A nanobody against a Lactococcus lactis Spx/MgsR protein

A tyrosine on a loop near the target's amino terminus marks one edge of the site, beside a helical surface that mixes hydrophobic side chains with glutamates. The target is an Spx/MgsR family RNA polymerase-binding regulatory protein from Lactococcus lactis, and the binder is a nanobody. All structures and effects here come from computing and comparing models, not from measurement.

Target sequence: MIKLYVYGSTATSRKARNWLIDHKITFKEKNVTASQLSREDFNHILSLTEAGIDDIISKRTLIYKELSPIWDELTLNEIFEYIIENPVLLKKPLIFDETKLQIGFNSDDIRMFLPKEFRIAEKNSFSDSDIY

Starting nanobody: QVQLVESGGGLVQPGGSLRLSCAASGIILNTLYRGWYRQAPGKQRELVARSIARGRSEYADSVKGRFTISRDNDKSTVYLQMNSLKPEDTAVYYCNIARADYDGTTAYDSWGQGTQVTVSS

The predicted pose of the binder on its target:
Amino acid sequence: MIKLYVYGSTATSRKARNWLIDHKITFKEKNVTASQLSREDFNHILSLTEAGIDDIISKRTLIYKELSPIWDELTLNEIFEYIIENPVLLKKPLIFDETKLQIGFNSDDIRMFLPKEFRIAEKNSFSDSDIY
Amino acid sequence: QVQLVESGGGLVQPGGSLRLSCAASGIILNTLYRGWYRQAPGKQRELVARSIARGRSEYADSVKGRFTISRDNDKSTVYLQMNSLKPEDTAVYYCNIARADYDGTTAYDSWGQGTQVTVSS
């Protein structure tokens, strides 16, 4: 099941939502608040990152700037607690399923969530062997 | 908006103890508890104690070993336990938070009204 995590309504979150709807992709949208981000989802998202927690932290926020002197000393559990109290710390949107994660919105990268049957039909239309 | 209510101040003799409370009400998202500050007459407001994370706190040198900051389980209330009070601890004590707006680009200091602590013989 594809999940779309948002906090409020940002331009990138609306683009991601509209792209999924326009491509008829089934997804569950969750507005991130302290009560909605589960520890299970947090740990799963982390397992999908390339560089760990810093991939999903918005370092431009004033809350992050306040925390930055101690950031490298915080455990992942402590960071999770700060995220629950301060959802602005998360990069938005977060789009993920069991194996794939997109941070923010990129119109090329989000194609990783297209159903297999769509990718199979697209491949049949553009066979690489026909090019050579 | 977040409203902060400090309580627990009062008059106490040297060597005595007080427990201050800071309760937050209203919308509490994107709020970072900075902790307890104090201001004596004619002096600048100074940090007293800050809760950083589970079991980790910062203290002004003048209060280390005497003051302890803590939070309750639901994290809605922050406490300052003050032991072995001295006349130089006399001040108005404030709870402070940093708040960010929805998108995190604007921040505000939010202060309570303060609670007076007076240590005199």

Numbering runs sequentially along each chain, not by an antibody scheme. Initially, the binder's CDR1 loop meets that tyrosine, Y7, and the target stretch from E85 to V88. CDR2 lies against target I70 and E78, while CDR3 reaches target Y7, L62 and I63. Each trial mutates the parent sequence, meaning the best design so far.

Trial 1 is L29I+T31V+D103H. In CDR1, L29 rests on target P87 and T31 hydrogen-bonds through its backbone to target N86; in CDR3, D103 grazes target R60, T61 and V88. Against the parent sequence, predicted binding is much stronger, and all three mutations are kept. I29 and V31 preserve the old contacts, and H103 brushes T61. Nearby, binder L32 leaves target E66, L67 and Y82 for L62, while binder Y33 gains a hydrogen bond to E66. This rearrangement may explain the gain, but no single mutation can be credited.

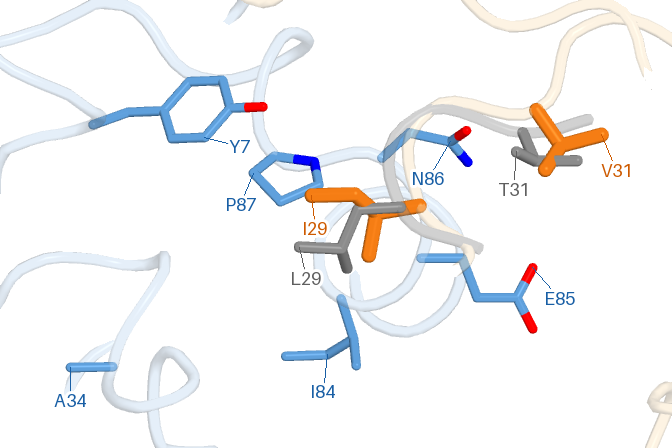
L29I and T31V near target E85, N86 and P87, with old side chains gray, new ones orange and target residues blue. Only one of the repeated predictions is pictured each time, with dashes for its possible hydrogen bonds; the text follows the consensus of the predictions, so the two can differ.

Trial 2 is A100Y+T106M, at CDR3 residues that lightly touch target I63 and L62, respectively. Relative to the parent sequence, it is predicted to bind far worse and is dropped. The binder can no longer be placed reliably. Light contact may not mean there is room for larger side chains.

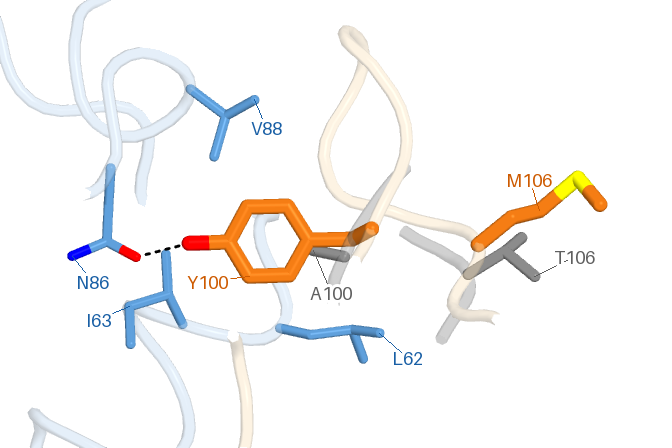
A100Y and T106M with target L62, I63, N86 and V88.

Trial 3 is I29Y+R54Y. I29 lies against target P87, while R54 in CDR2 covers target I70 and L74 and forms salt bridges with E73 and E78. The variant shows a large loss of predicted affinity and is discarded. The binder docks differently, with Y29 on target P69 and I70, and Y54 on target I63 and E66. The two rings may fit poorly in the earlier arrangement.

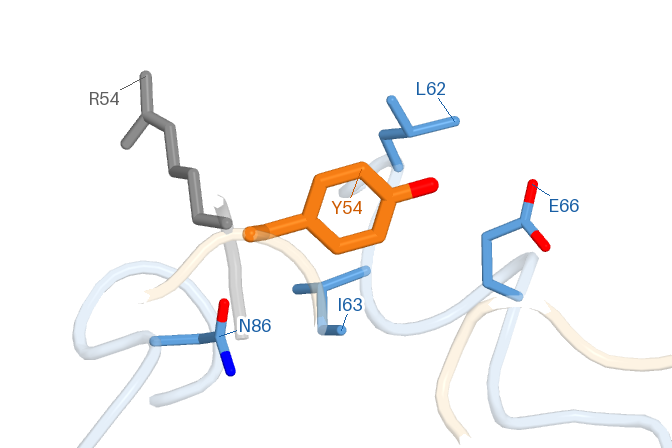
R54Y near target L62, I63 and E66, with the old binder laid onto the new pose.

Trial 4 is N30Q+Y102R+T105S+T106D. Binder N30 hydrogen-bonds to target Y7 and the V88 backbone, pairs backbones with E85, and nestles against N86 and V88. In CDR3, Y102 leans on target Y7, and both threonines skim target L62. For this variant, predicted affinity declines sharply, so the parent stays. Q30 loses the bonds to Y7 and V88, R102 hardly reaches Y7, and binder R54 loses its E73 salt bridge. Glutamine's extra methylene plausibly carries its amide past the partners that asparagine reaches.

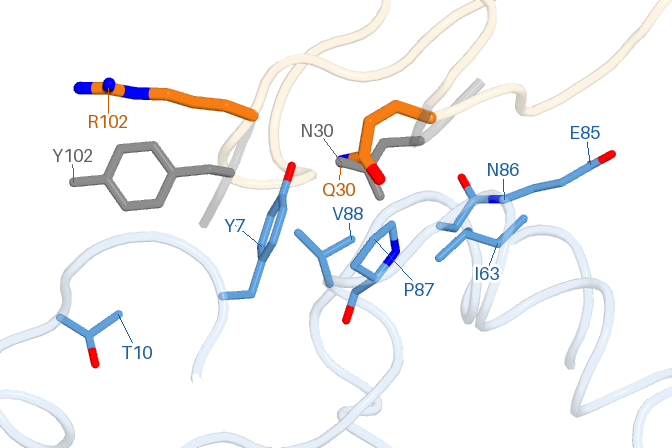
N30Q and Y102R with target Y7, E85, N86 and V88.

Trial 5 changes the binder by I29G+N30I+V31E+R54Y. The three CDR1 residues line target E85 to V88, and R54 pairs with target E73 and E78. What follows is a severe impairment of predicted binding, and nothing is kept. No dependable pose emerges. Isoleucine cannot make asparagine's side-chain hydrogen bonds, which is one of several possible causes.

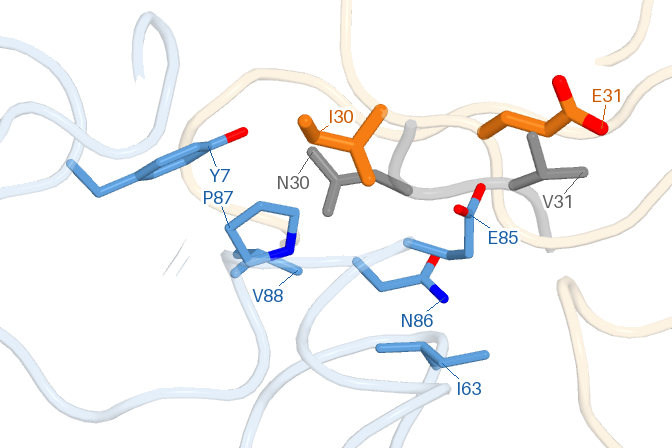
N30I and V31E with target Y7, I63 and E85 to V88.

Trial 6 is N30H+V31W+L32I, all in CDR1. N30 bonds to target Y7 and V88, the V31 backbone bonds to target N86, and L32 sits on target L62 and I63. The takeaway is that predicted binding deteriorates greatly, and the parent stands. H30 and W31 retain the old bonds, but I32 shifts toward target E66 and L67, and binder R54 loses contact with target I70 and E73. The altered shapes may unsettle CDR2 even though the local hydrogen bonds survive.

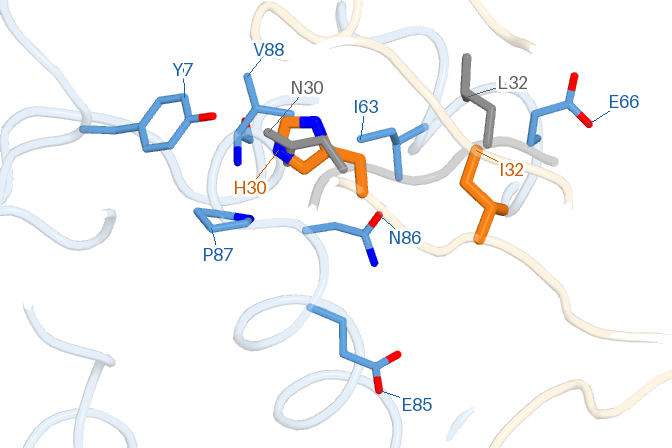
N30H and L32I with target Y7, I63, E66 and V88.

Trial 7 is I29L+I52H. I29 contacts target P87, while I52 in CDR2 has no consistent partner. Against the parent sequence, predicted binding is stronger, and both mutations carry forward. The restored L29 touches target E85 as well as P87, H52 meets target E66, and binder R54 now forms a salt bridge with E66. Binder V31 loses its bond to N86, and binder Y33 its contacts with E66. The broader leucine packing and CDR2's engagement of the glutamate probably outweigh those losses.

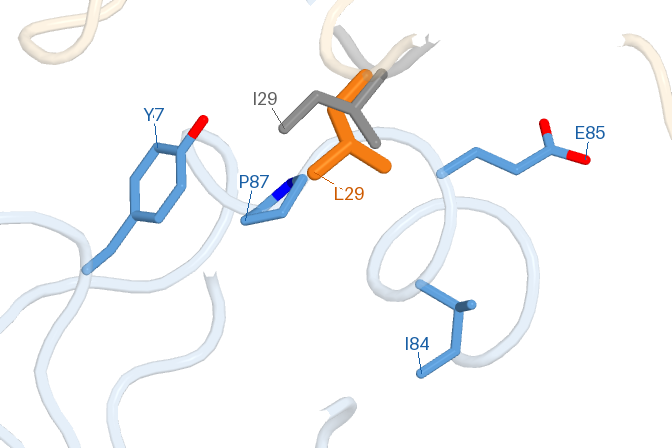
I29L with target Y7, I84, E85 and P87.

Trial 8 is N30T+R54K+G104S. N30 bridges target Y7 and V88, R54 lies across target E66, P69 and I70, and G104 in CDR3 pairs backbones with target L62. Relative to the parent sequence, the variant is expected to bind much worse and is set aside. Its placement is uncertain. Although the mutations look mild, threonine may fall short of asparagine's partners, and serine may resist a backbone shape that glycine allows.

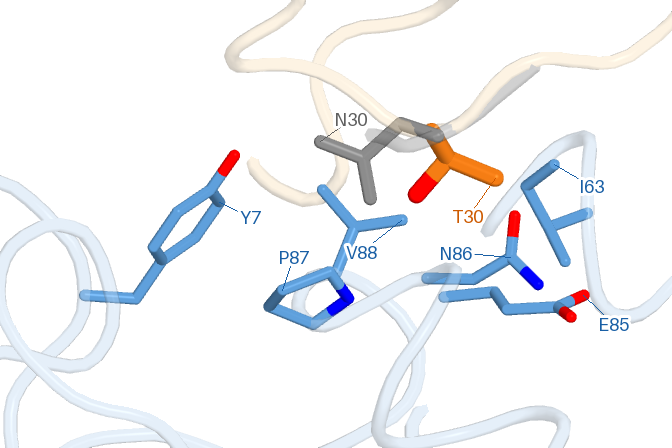
N30T laid onto the parent's pose, near target Y7 and E85 to V88.

Trial 9 is V31Q+R54H+G104L+T105F. V31 brushes target I63 and N86, R54 pairs with target E66, G104 bonds to target L62, and T105 grazes target R60 and L62. The result is a large loss of predicted affinity, leaving the parent unchanged. There is no trustworthy pose to interpret, though leucine could obstruct the close backbone approach to L62.

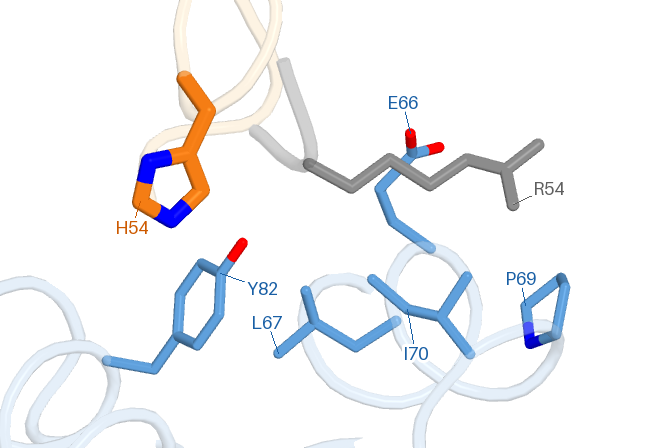
R54H laid onto the parent's pose, near target E66, P69 and I70.

Trial 10 is L29Y+L32K+G104R. L29 rests on target E85 and P87, L32 covers target L62 and I63, and G104 bonds to the L62 backbone. For this variant, computed affinity declines steeply, and it is not kept. The complex cannot be modelled with confidence. Placing two positive charges by a hydrophobic patch is a likely cost, and the bulk of Y29 may add to it.

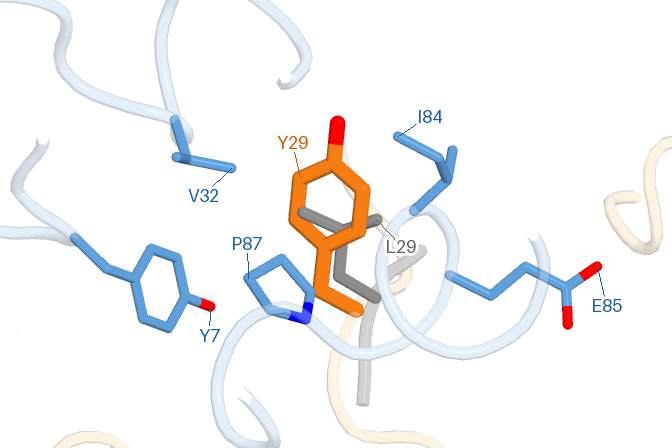
L29Y laid onto the parent's pose, near target Y7, E85 and P87.

Trial 11 changes CDR3 by H103D+T105I. H103 skims target R60 and T61, and T105 skims target R60 and L62. What follows for predicted binding is essentially no net effect, so the parent is retained. D103 stays peripheral, I105 settles against R60, and binder Y102 gains contact with target T33, while binder R54 loses target I70. Both positions seem tolerant, although opposing effects could be cancelling.

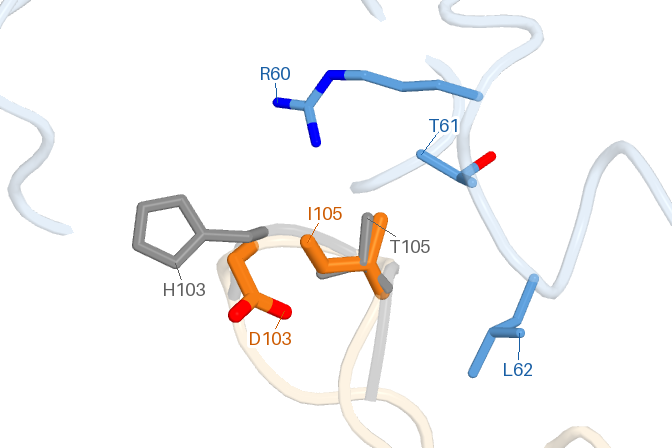
T105I and H103D with target R60, T61 and L62.

Trial 12 is N30R+A53V+Y102G+T106S. N30 and Y102 both engage target Y7, A53 in CDR2 lightly touches target E66 and Y82, and T106 grazes target L62. The takeaway is that modelled binding deteriorates severely, and the variant is dropped. No convincing pose is found. Arginine probably overfills the space at position 30, while glycine removes the ring that lay against Y7.

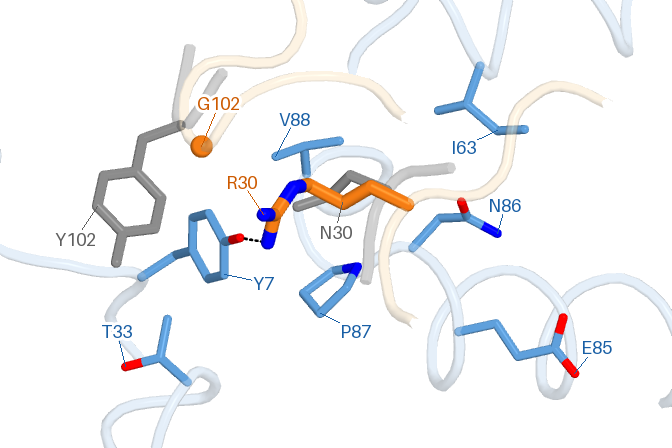
N30R and Y102G with target Y7, T33 and E85 to V88.

Trial 13 is R54T+G55N+R56K+T105I. In CDR2, R54 spans target E66, P69 and I70, while G55 and R56 have no steady partners; T105 brushes target R60 and L62. Against the parent sequence, predicted binding is stronger, and all four mutations are adopted. T54 fits against target L67 and I70, N55 just reaches target Y82, K56 has no regular contact, and I105 remains marginal. The salt bridge to E66 thus appears dispensable. Compact threonine may suit this hydrophobic patch, though its contribution is not isolated.

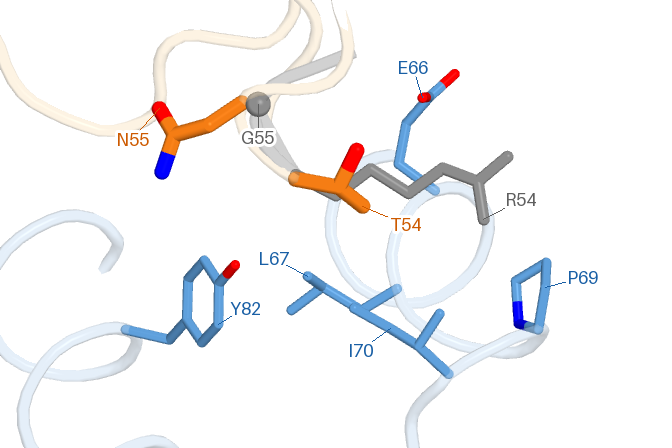
R54T and G55N with target E66, L67, I70 and Y82.

Trial 14 is Y33F+D101Y+T106V. In the current parent, Y33 of CDR1 again touches and hydrogen-bonds to target E66, while D101 and T106 of CDR3 graze target V88 and L62, respectively. Relative to the parent sequence, the variant is predicted to bind far worse and is discarded. Its binding mode is unresolved. Phenylalanine lacks the hydroxyl that can donate to a carboxylate, a plausible cause, but the new ring at 101 could also interfere.

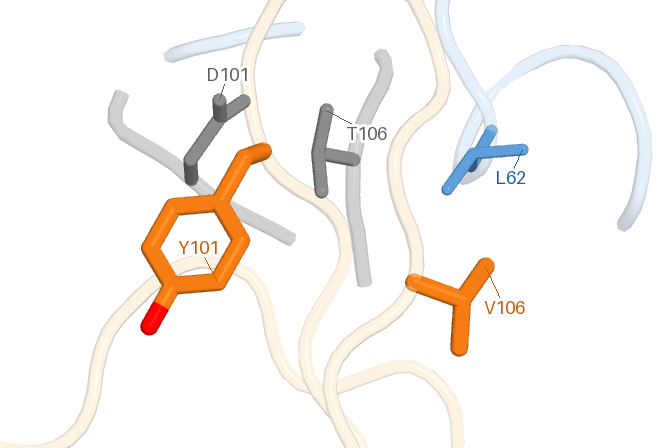
T106V and D101Y laid onto the parent's pose, with target L62.

Trial 15 is T54L+I105F+T106W. T54 contacts target L67 and I70, I105 skims target R60 and L62, and T106 skims L62. The variant shows a loss of predicted affinity, so the parent stays. L54 adds contact with target E66, F105 lies on target R60 and T61, and W106 still hardly meets L62. Binder H52, however, loses the hydrogen bond it makes to E66 in the parent. Leucine may crowd that glutamate, costing more than the added packing returns.

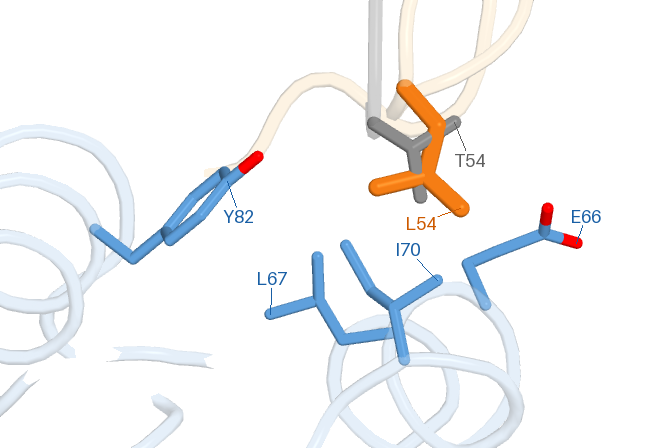
T54L with target E66, L67, I70 and Y82.

Trial 16 is N30S+D101V+Y102F. N30 bonds to target Y7, E85 and V88, D101 brushes V88, and Y102 rests on Y7. For this variant, predicted affinity declines greatly, and it is not adopted. No reliable complex emerges. Serine is polar but may be too short to replace the amide, and the CDR3 mutations may share responsibility.

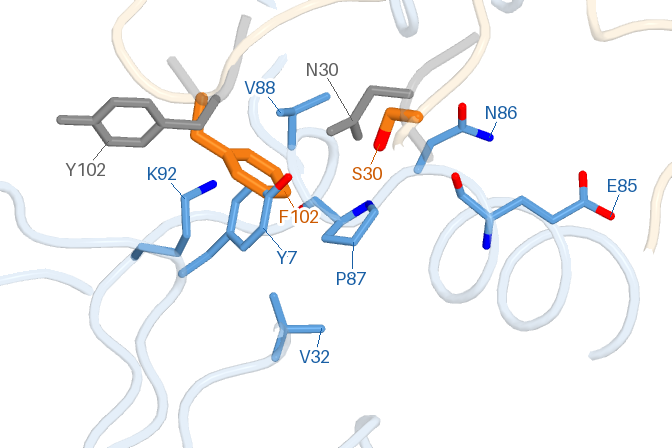
N30S and Y102F laid onto the parent's pose, near target Y7, N86, V88 and K92.

The best design overall comes from trial 13. It carries T31V+I52H+R54T+G55N+R56K+D103H+T105I and is predicted to bind far better than the start, with a confidently modelled interface.

Final nanobody: QVQLVESGGGLVQPGGSLRLSCAASGIILNVLYRGWYRQAPGKQRELVARSHATNKSEYADSVKGRFTISRDNDKSTVYLQMNSLKPEDTAVYYCNIARADYHGITAYDSWGQGTQVTVSS

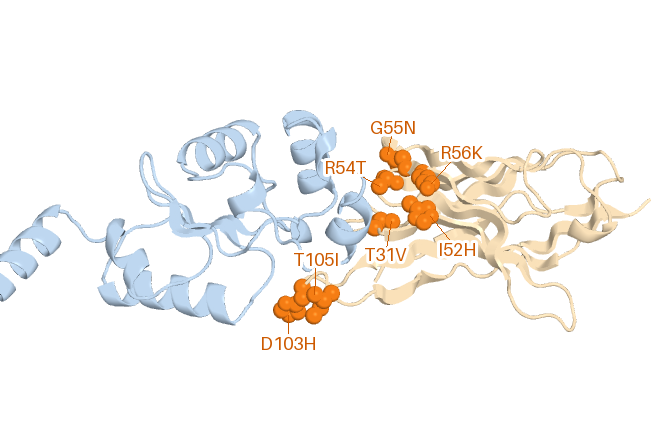
The whole final complex, with the target pale blue, the binder pale orange and side chains that differ from the start as orange spheres.

For this target, the predictions favor asparagine at binder position 30, bonding to target Y7 and the backbones of E85 and V88. They also favor tyrosine at 102 against target Y7, and glycine at 104 for backbone pairing with target L62. Every variant replacing one of these fares far worse, though always with other mutations present. Leucines at binder positions 29 and 32 supply aliphatic packing, the first on target E85 and P87, the second on L62 and I63.

Target E66 appears best served by hydrogen-bond donors, here binder Y33 and H52, and target L67 and I70 by a compact residue such as threonine at binder position 54. Binder positions 103 and 105 allow some variety. The predictions argue against charges facing target L62 and I63, against aromatic rings at binder positions 29 and 54, and against adding bulk at 100, 101 or 106 merely because those residues make little contact.